# Substitutions in an antibody Fv directed at a Staphylococcaceae globin

Target, a globin from Staphylococcaceae: MTSPYEAIGQEKLYAVIDRFYDYVKADDRINHLFPAELNETARKQKQFLTQFLGGPSLYTEEHGHPMLRMRHLPFQITPAARDAWLENMHRALDDFEIDEPVKNYIFERLSLTATHMVNTE

Starting Fv, numbered sequentially along each chain: VH: QVQLVQSGAEVKKPGASVKVSCKASGYTSTSDTDNWVRQAPGQGLEWMGEINLYLNTKYYDEKFQGRVTMTRDTSISTAYMELSRLRSDDTAVYYCARGDYSGSDYLEYWGQGTTVTVSS VL: DIQMTQSPSFLSASVGDRVTITCRASQSIGNDLAWYQQKPEKAPKRLIYKASNLDSGVPSRFSGSGSGTEFTLTISSLQPEDFATYYCQQTVGYPLTFGQGTKLEIK

The two are predicted to dock like this:
């Protein structure tokens, strides 16, 4: 079976992530949860999403286990913050030519993962 | 409903390896996590490690690093745990358990356990 | 590693008693804590997830509370079938550690 990473391809995945952080930077609903400079944030996200979607274990090789819930505990991740994050990711995915089944699958997985990070009402 | 069925009891000599299987049957969603937990006679539960096919991650407790391998064959819904270089203090009941990803690896479903006895 | 400490390790109580078992984490785990019941020679059974959510089919006399570092499991009116060992587990930091267990005996 072709992994979602193989289906979208590295070049397009990286472009989506760069576009996503352009949207995040401009979005006052969530930009306070991120550092002022997003270059390293985007680099780590590329590594994580490559691994998450079935590509090489780039994140784990450099940074160790992602430990997503633990890494998010210090931040107030509300349903509103999750929704803003997902909205910007959806916009970024829509900006590129991606087969609809692949795009929907990626977004559904990210939606579940983002919901798992919510820790504040 | 999910049912986890493990392979049968094993008796091994020190230095050998054991591979325990854990087959899921019944209704399942696309799988979340496989956890392995062991319990020595009269002792508490000891978490050994997890594979998470949703996040594409693995973690083994440092106590077992280098001796344990956990895999899943998704085509037959079967998880495996292999423990090598067995010692007498590896004598335990070994459980597989599956967690729901949305439940943060809370172990909702458990296999019946596999007794592994290591004796000379 | 996040250490999980249960108290008491052993508890003897009568049918009808209110029983409380505590679990303390060595650092904050939010609400990422589960409670399990294990009867002799059986696999553990999950009772509670995310600190306070009762699993389907678990009697309403069981309840969980707490967040951060201190958590409790309460049995409001102890029944004979509640003889078991109870474990907490944190599920936020790897390794996903269990408490050492609380053996509950019914008088």
């Amino acid at each position: 079976m072709t992994s979602p990473y193989e289906a979208i391809g590295q070049e397009k995945l990286y472009a989506v992530i760069d576009r996503f952080y352009d949207y995040v930077k401009a979005d006052d609903r969530i930009n306070h949860l991120f550092p002022a400079e997003l270059n390293e944030t985007a680099r780590k996200q590329k590594q994580f999403l490559t691994q998450f979607l079935g590509g090489p274990s780039l994140y784990t090789e450099e940074h160790g286990h992602p430990m997503l819930r633990m890494r998010h505990l210090p931040f107030q991740i509300t349903p509103a913050a999750r929704d803003a994050w997902l909205e910007n990711m959806h916009r970024a995915l829509d900006d590129f030519e991606i087969d609809e089944p692949v795009k929907n699958y990626i977004f559904e997985r990210l939606s579940l993962t983002a919901t798992h990070m919510v820790n504040t009402e | 409903q999910v049912q986890l069925v493990q392979s049968g009891a094993e008796v091994k000599k020190p230095g050998a390896s054991v591979k325990v299987s854990c087959k899921a049957s019944g209704y399942t969603s696309t799988s979340d996590t496989d956890n392995w937990v062991r319990q020595a006679p009269g002792q508490g539960l000891e978490w050994m490690g997890e594979i998470n096919l949703y996040l594409n991650t693995k973690y083994y407790d440092e106590k077992f690093q280098g001796r344990v391998t956990m895999t899943r064959d998704t085509s037959i819904s079967t998880a495996y745990m292999e423990l090598s270089r067995l010692r007498s203090d590896d004598t335990a009941v070994y459980y597989c358990a599956r967690g729901d990803y949305s439940g943060s690896d809370y172990l909702e479903y458990w296999g019946q356990g596999t007794t592994v006895t290591v004796s000379s | 590693d996040i250490q999980m400490t249960q108290s008491p390790s052993f508890l003897s109580a009568s049918v009808g008693d209110r029983v409380t078992i505590t679990c303390r984490a060595s650092q904050s785990i939010g609400n990422d804590l589960a409670w399990y019941q294990q009867k002799p020679e059986k696999a553990p059974k999950r009772l509670i997830y995310k600190a306070s959510n009762l699993d389907s089919g678990v009697p309403s006399r069981f309840s969980g509370s707490g967040s951060g570092t201190e958590f409790t499991l309460t049995i409001s009116s102890l029944q004979p079938e509640d003889f078991a060992t109870y474990y907490c587990q944190q599920t936020v930091g790897y390794p996903l550690t269990f408490g050492q267990g609380t053996k509950l005996e019914i008088k």

All structures, and all judgments of how a substitution affects binding, are computed rather than measured.

## Heavy-chain CDR-H2 and CDR-H3

The modeled complex suggests that heavy-chain Y54Q/L55Q leaves binding about the same as in the starting design. Heavy-chain Tyr54 rests against target Phe52 and Arg109 and hydrogen-bonds to Thr113. Glutamine gives up these contacts but keeps the backbone-mediated hydrogen bonds with Arg109. Heavy-chain Gln55 only grazes target Phe52 and Leu68, where leucine packs. The starting Fv remains the working design.

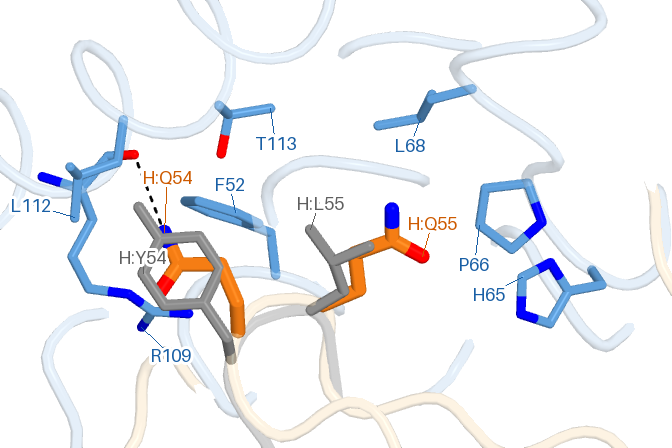
Heavy-chain Y54Q/L55Q near target Phe52, Leu68, Arg109 and Thr113, with old side chains gray, new ones orange and target residues blue. Each close-up shows one of several predicted models, with close polar atoms joined by dashes; the text follows the consensus of the predictions, so the two can differ.

Heavy-chain L55F/S104L gives a predicted loss of affinity. Before substitution, heavy-chain Leu55 lies against target Phe52 and Leu68, while heavy-chain Ser104 brushes target His116. The larger side chains may be hard to accommodate, but the mutant cannot be placed reliably enough to tell.

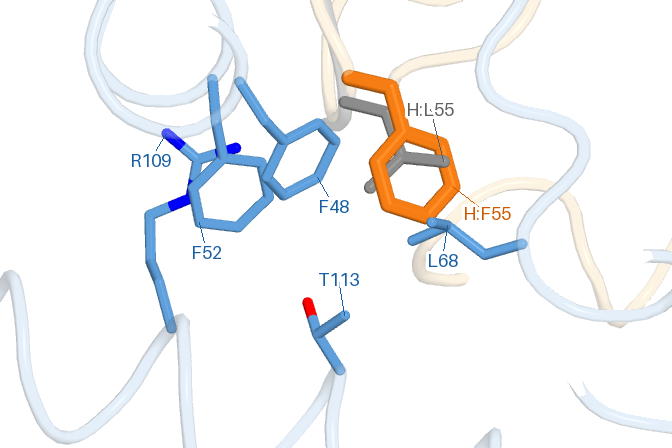
Heavy-chain L55F beside target Phe48, Phe52 and Leu68.

Should the binder carry heavy-chain Y54M/Y101D, its affinity is expected to hold roughly steady. Heavy-chain Met54 contacts target Phe52 and Thr113 and retains its main-chain hydrogen bond to Arg109. Heavy-chain Tyr101 covers target Leu112, Thr113 and His116, whereas aspartate finds no lasting partner. The contacts do not explain why this loss is tolerated, and neither substitution is kept.

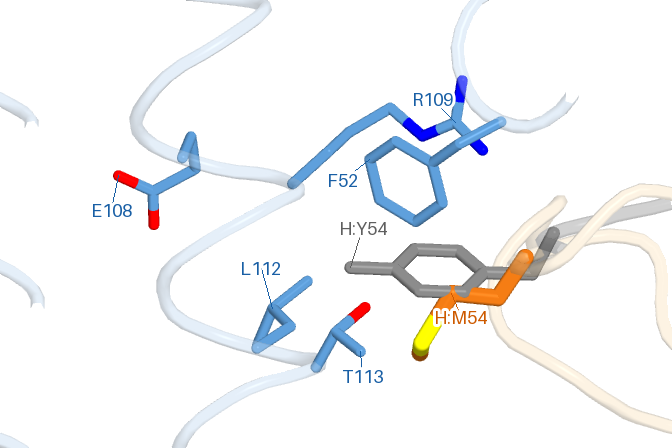
Heavy-chain Y54M with target Phe52, Arg109 and Thr113.

## Light-chain CDR-L3 and heavy-chain CDR-H3

Light-chain G93M/Y94M can be thought of as a predicted upgrade to binding. Light-chain Gly93 scarcely reaches target Met70, but methionine packs against both Met67 and Met70. Light-chain Met94 preserves the tyrosine's contacts with target His65 and Met67. Flexible nonpolar side chains plausibly suit this methionine-rich patch, although neither substitution is tested alone. Elsewhere, heavy-chain Asn56 and Asp105 gain hydrogen bonds to the target's Phe52 backbone and His116, respectively, and heavy-chain Ser102 meets target Leu112. This mutant becomes the working design.

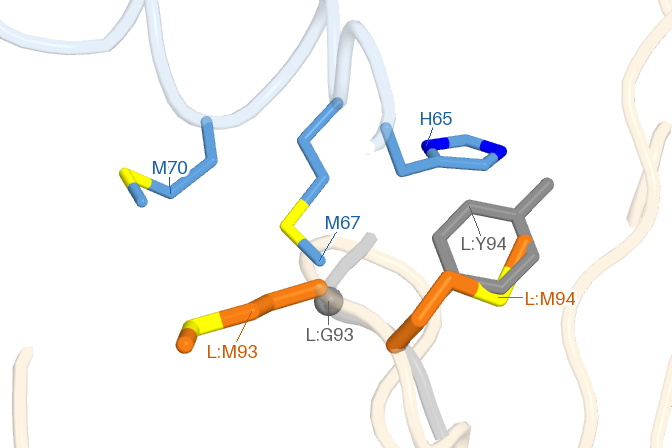
Light-chain G93M/Y94M beside target His65, Met67 and Met70.

When introduced into this binder, light-chain V92Q/M94Q severely impairs predicted binding. In the working design, light-chain Val92 sits against target Arg69 and Met70, and light-chain Met94 against target His65 and Met67. Polar amides may be poor replacements for this nonpolar packing, though the mutant's binding geometry is uncertain.

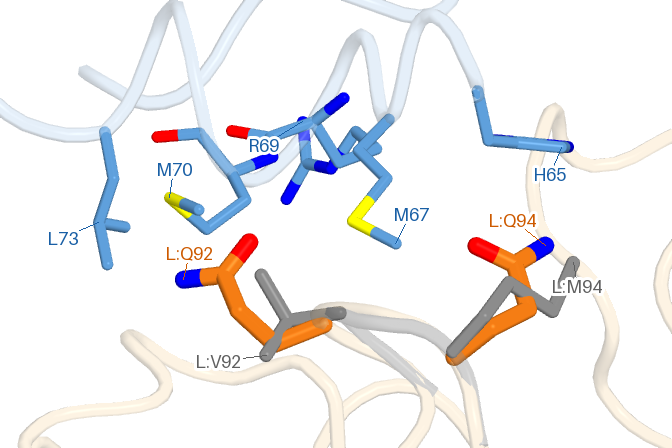
Light-chain V92Q/M94Q, overlaid on the working design's pose, near target His65, Met67, Arg69 and Met70.

For heavy-chain S102T with light-chain V92Q, the computed verdict is strongly detrimental. Threonine adds a methyl group where heavy-chain Ser102 meets target Leu112, and glutamine again replaces the valine beside target Arg69 and Met70. No dependable pose emerges. Suspicion falls on V92Q because it also appears in the preceding mutant, but each time a second substitution could contribute.

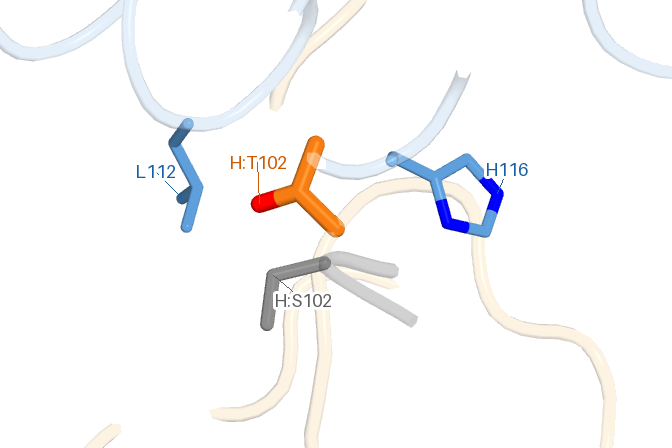
Heavy-chain S102T, superimposed on the working design's pose, near target Leu112 and His116.

## Heavy-chain positions 54, 59, 103 and 104, and light-chain position 93

The modeled complex suggests that heavy-chain Y54F/G103I greatly tightens binding relative to the working design. Lacking the hydroxyl, heavy-chain Phe54 loses the hydrogen bonds to target Thr113, yet still packs against Phe52 and Leu112 and bonds through its backbone to Arg109. Heavy-chain Ile103 just reaches target His116, where glycine makes no stable contact. Heavy-chain Tyr59 picks up target Met67, while heavy-chain Ser102 leaves target Leu112. These modest shifts do not account for so large a gain. Both substitutions are carried forward.

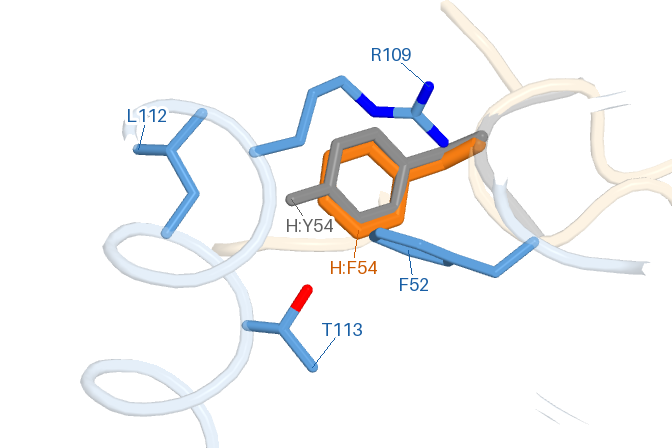
Heavy-chain Y54F among target Phe52, Arg109, Leu112 and Thr113.

Heavy-chain Y59V with light-chain M93I gives a large predicted loss of affinity. Heavy-chain Tyr59 spans target His65 and Met67, but the shorter valine reaches only His65. Light-chain Ile93 still touches target Met67 and Met70, yet neighboring light-chain Met94 disengages from target His65 and Met67. Thinner coverage of this target loop may outweigh new contacts elsewhere with Leu112, Thr113 and His116.

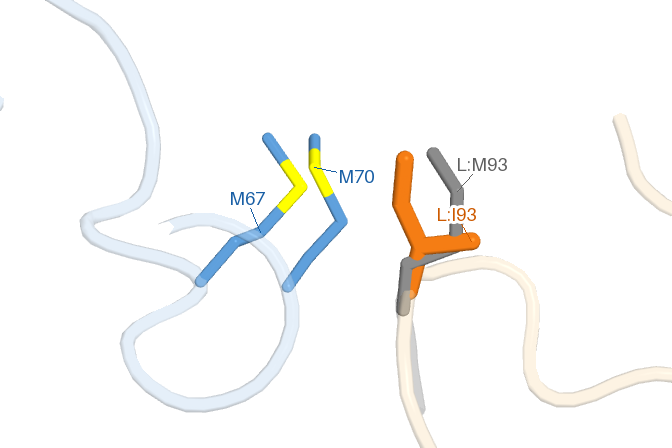
Light-chain M93I next to target Met67 and Met70.

Should the binder carry heavy-chain F54H/S104G, its affinity is predicted to stay about level. Heavy-chain His54 trades the phenylalanine's packing and its backbone bond to target Arg109 for a hydrogen bond to target Thr113, which may compensate. Heavy-chain Gly104, like serine, only skims target His116. The working design is unchanged.

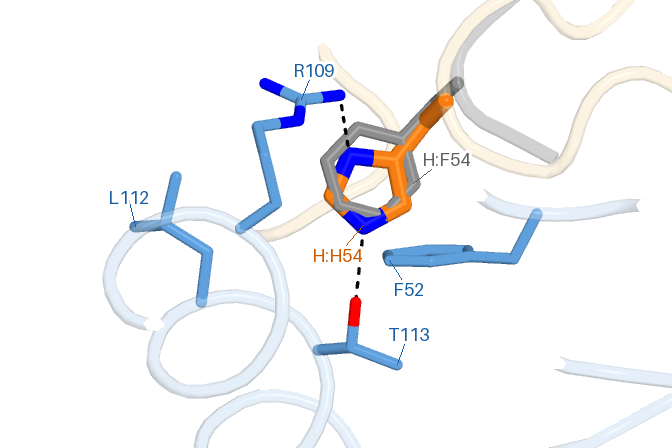
Heavy-chain F54H with target Phe52, Arg109, Leu112 and Thr113.

Heavy-chain F54Y/I103N is best regarded as roughly neutral for predicted binding. Heavy-chain Tyr54 recovers its hydrogen bonds to target Thr113 and stays against Phe52, but no longer packs against Leu112. Heavy-chain Asn103 lacks even the isoleucine's glancing contact with target His116, which instead forms a hydrogen bond with heavy-chain Ser104. These exchanges may balance out, and the pair is not adopted.

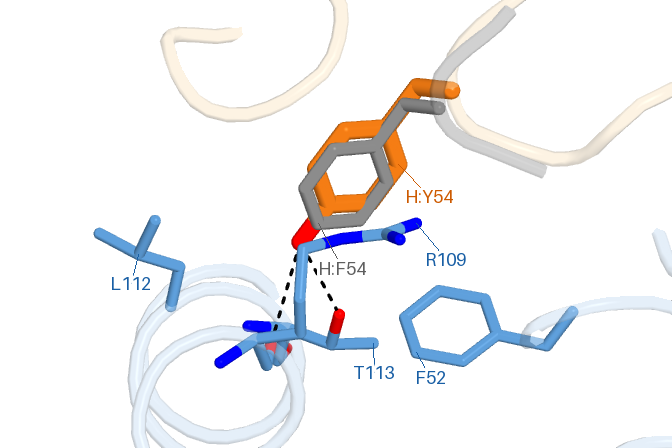
Heavy-chain F54Y beside target Phe52, Arg109, Leu112 and Thr113.

## The loops facing target Arg69, Met70 and His116

When introduced into the working design, light-chain D32Y/M94Y sharply impairs modeled binding. Light-chain Asp32 in CDR-L1 forms a salt bridge with target Arg69. Tyrosine instead lies against target Arg69, Leu73 and His116 and hydrogen-bonds to the His116 backbone, while heavy-chain Tyr101 shifts its packing from His116 to Arg69. Light-chain Tyr94 has the same partners as methionine. The lost charge pair is a likely cost, although the reversion at position 94 may also matter.

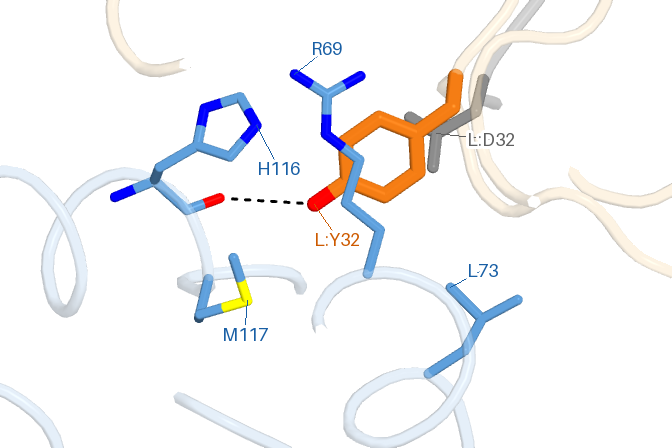
Light-chain D32Y near target Arg69, Leu73, His116 and Met117.

For heavy-chain I103Y with light-chain M93V, the predicted effect is highly detrimental. Heavy-chain Tyr103 stays peripheral, grazing target Leu112 and His116, and light-chain Val93 still meets target Met67 and Met70, so the contacts offer no clear cause. Both mutants with a β-branched residue at light-chain position 93 fare badly, hinting that methionine's reach and flexibility matter, but neither isolates that change.

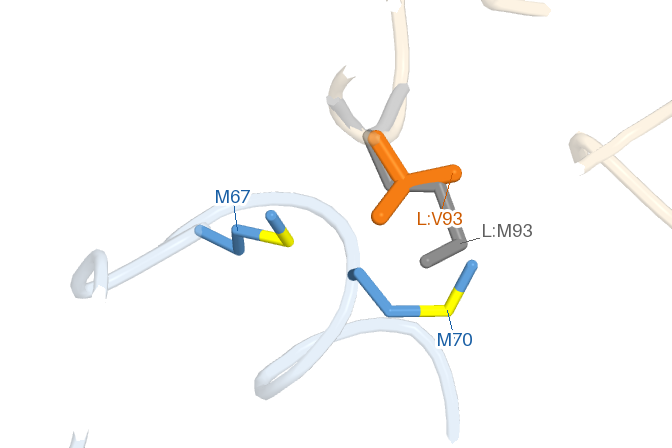
Light-chain M93V alongside target Met67 and Met70.

## The heavy-chain loops facing target Phe52 and His116

The modeled complex suggests that heavy-chain F54Y/S104G tightens binding compared with the working design. Heavy-chain Tyr54 leaves target Leu112 but packs against Phe52, Arg109 and Thr113, adding hydrogen bonds to Thr113 and the Arg109 backbone. Heavy-chain Gly104 remains at the margin of target His116, and heavy-chain Tyr59 loses target Met67. This mutant differs from heavy-chain F54H/S104G only at position 54, so tyrosine appears preferable to histidine here, perhaps because it combines packing with hydrogen bonding. Both substitutions enter the working design.

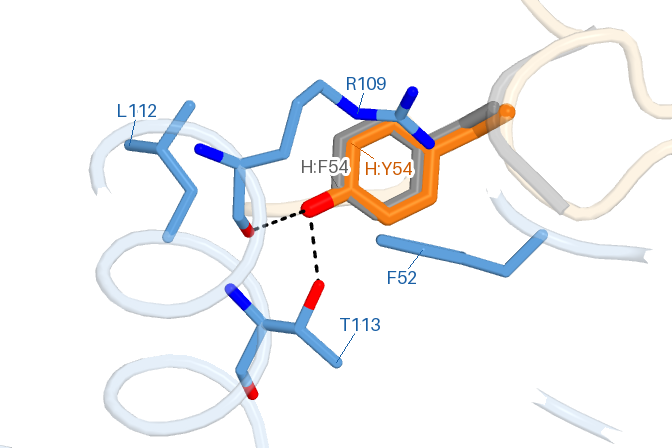
Heavy-chain F54Y among target Phe52, Arg109, Leu112 and Thr113.

Heavy-chain N56Y/Y101T gives a steep predicted loss of affinity. Heavy-chain Asn56 hydrogen-bonds to the backbone of target Gln51 and Phe52, whereas tyrosine merely rests against Phe52 and Gly54. Heavy-chain Thr101 loses the tyrosine's packing and backbone bond with target His116. Heavy-chain Leu55 gains a bond to target Gln51, but heavy-chain Tyr54 loses one to the target's Thr113 backbone. Since Y101D is tolerated in an earlier mutant, N56Y is the likelier cause, though the backgrounds differ.

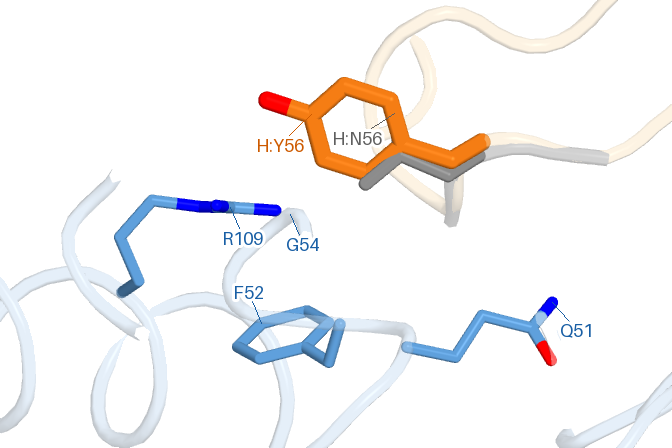
Heavy-chain N56Y near target Gln51, Phe52 and Gly54.

## The interface as a whole

The best design carries heavy-chain G103I/S104G and light-chain G93M/Y94M, with heavy-chain position 54 back at tyrosine. Its interface is modeled with confidence, and it is predicted to bind far better than the starting Fv.

Its sequence: VH: QVQLVQSGAEVKKPGASVKVSCKASGYTSTSDTDNWVRQAPGQGLEWMGEINLYLNTKYYDEKFQGRVTMTRDTSISTAYMELSRLRSDDTAVYYCARGDYSIGDYLEYWGQGTTVTVSS VL: DIQMTQSPSFLSASVGDRVTITCRASQSIGNDLAWYQQKPEKAPKRLIYKASNLDSGVPSRFSGSGSGTEFTLTISSLQPEDFATYYCQQTVMMPLTFGQGTKLEIK

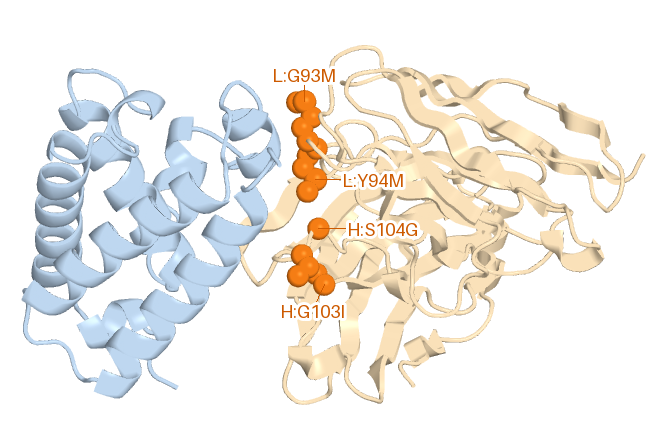
The whole final complex, with the target pale blue, the binder pale orange and side chains that differ from the start as orange spheres.

On the light chain, the predictions favor nonpolar side chains over target His65, Met67 and Met70: valine at position 92 and flexible methionines at 93 and 94. They also favor an acidic partner for target Arg69, supplied by light-chain Asp32.

On the heavy chain, they favor an aromatic residue at position 54 against target Phe52, ideally a tyrosine that also bonds to Thr113, although this position tolerates varied chemistry. Heavy-chain Leu55 adds nonpolar packing, Asn56 offers a small amide to the target backbone, and Thr57 and Tyr59 engage target His65. Near target His116, heavy-chain Tyr101 makes contact but is not always required, while heavy-chain Ile103 and Gly104 accompany predicted gains despite little direct contact.

Judging from paired substitutions, the predictions disfavor glutamine at light-chain position 92, β-branched residues at light-chain position 93, and trading the salt bridge for aromatic packing. They likewise argue against bulky rings at heavy-chain positions 55 and 56 and against shortening heavy-chain Tyr59.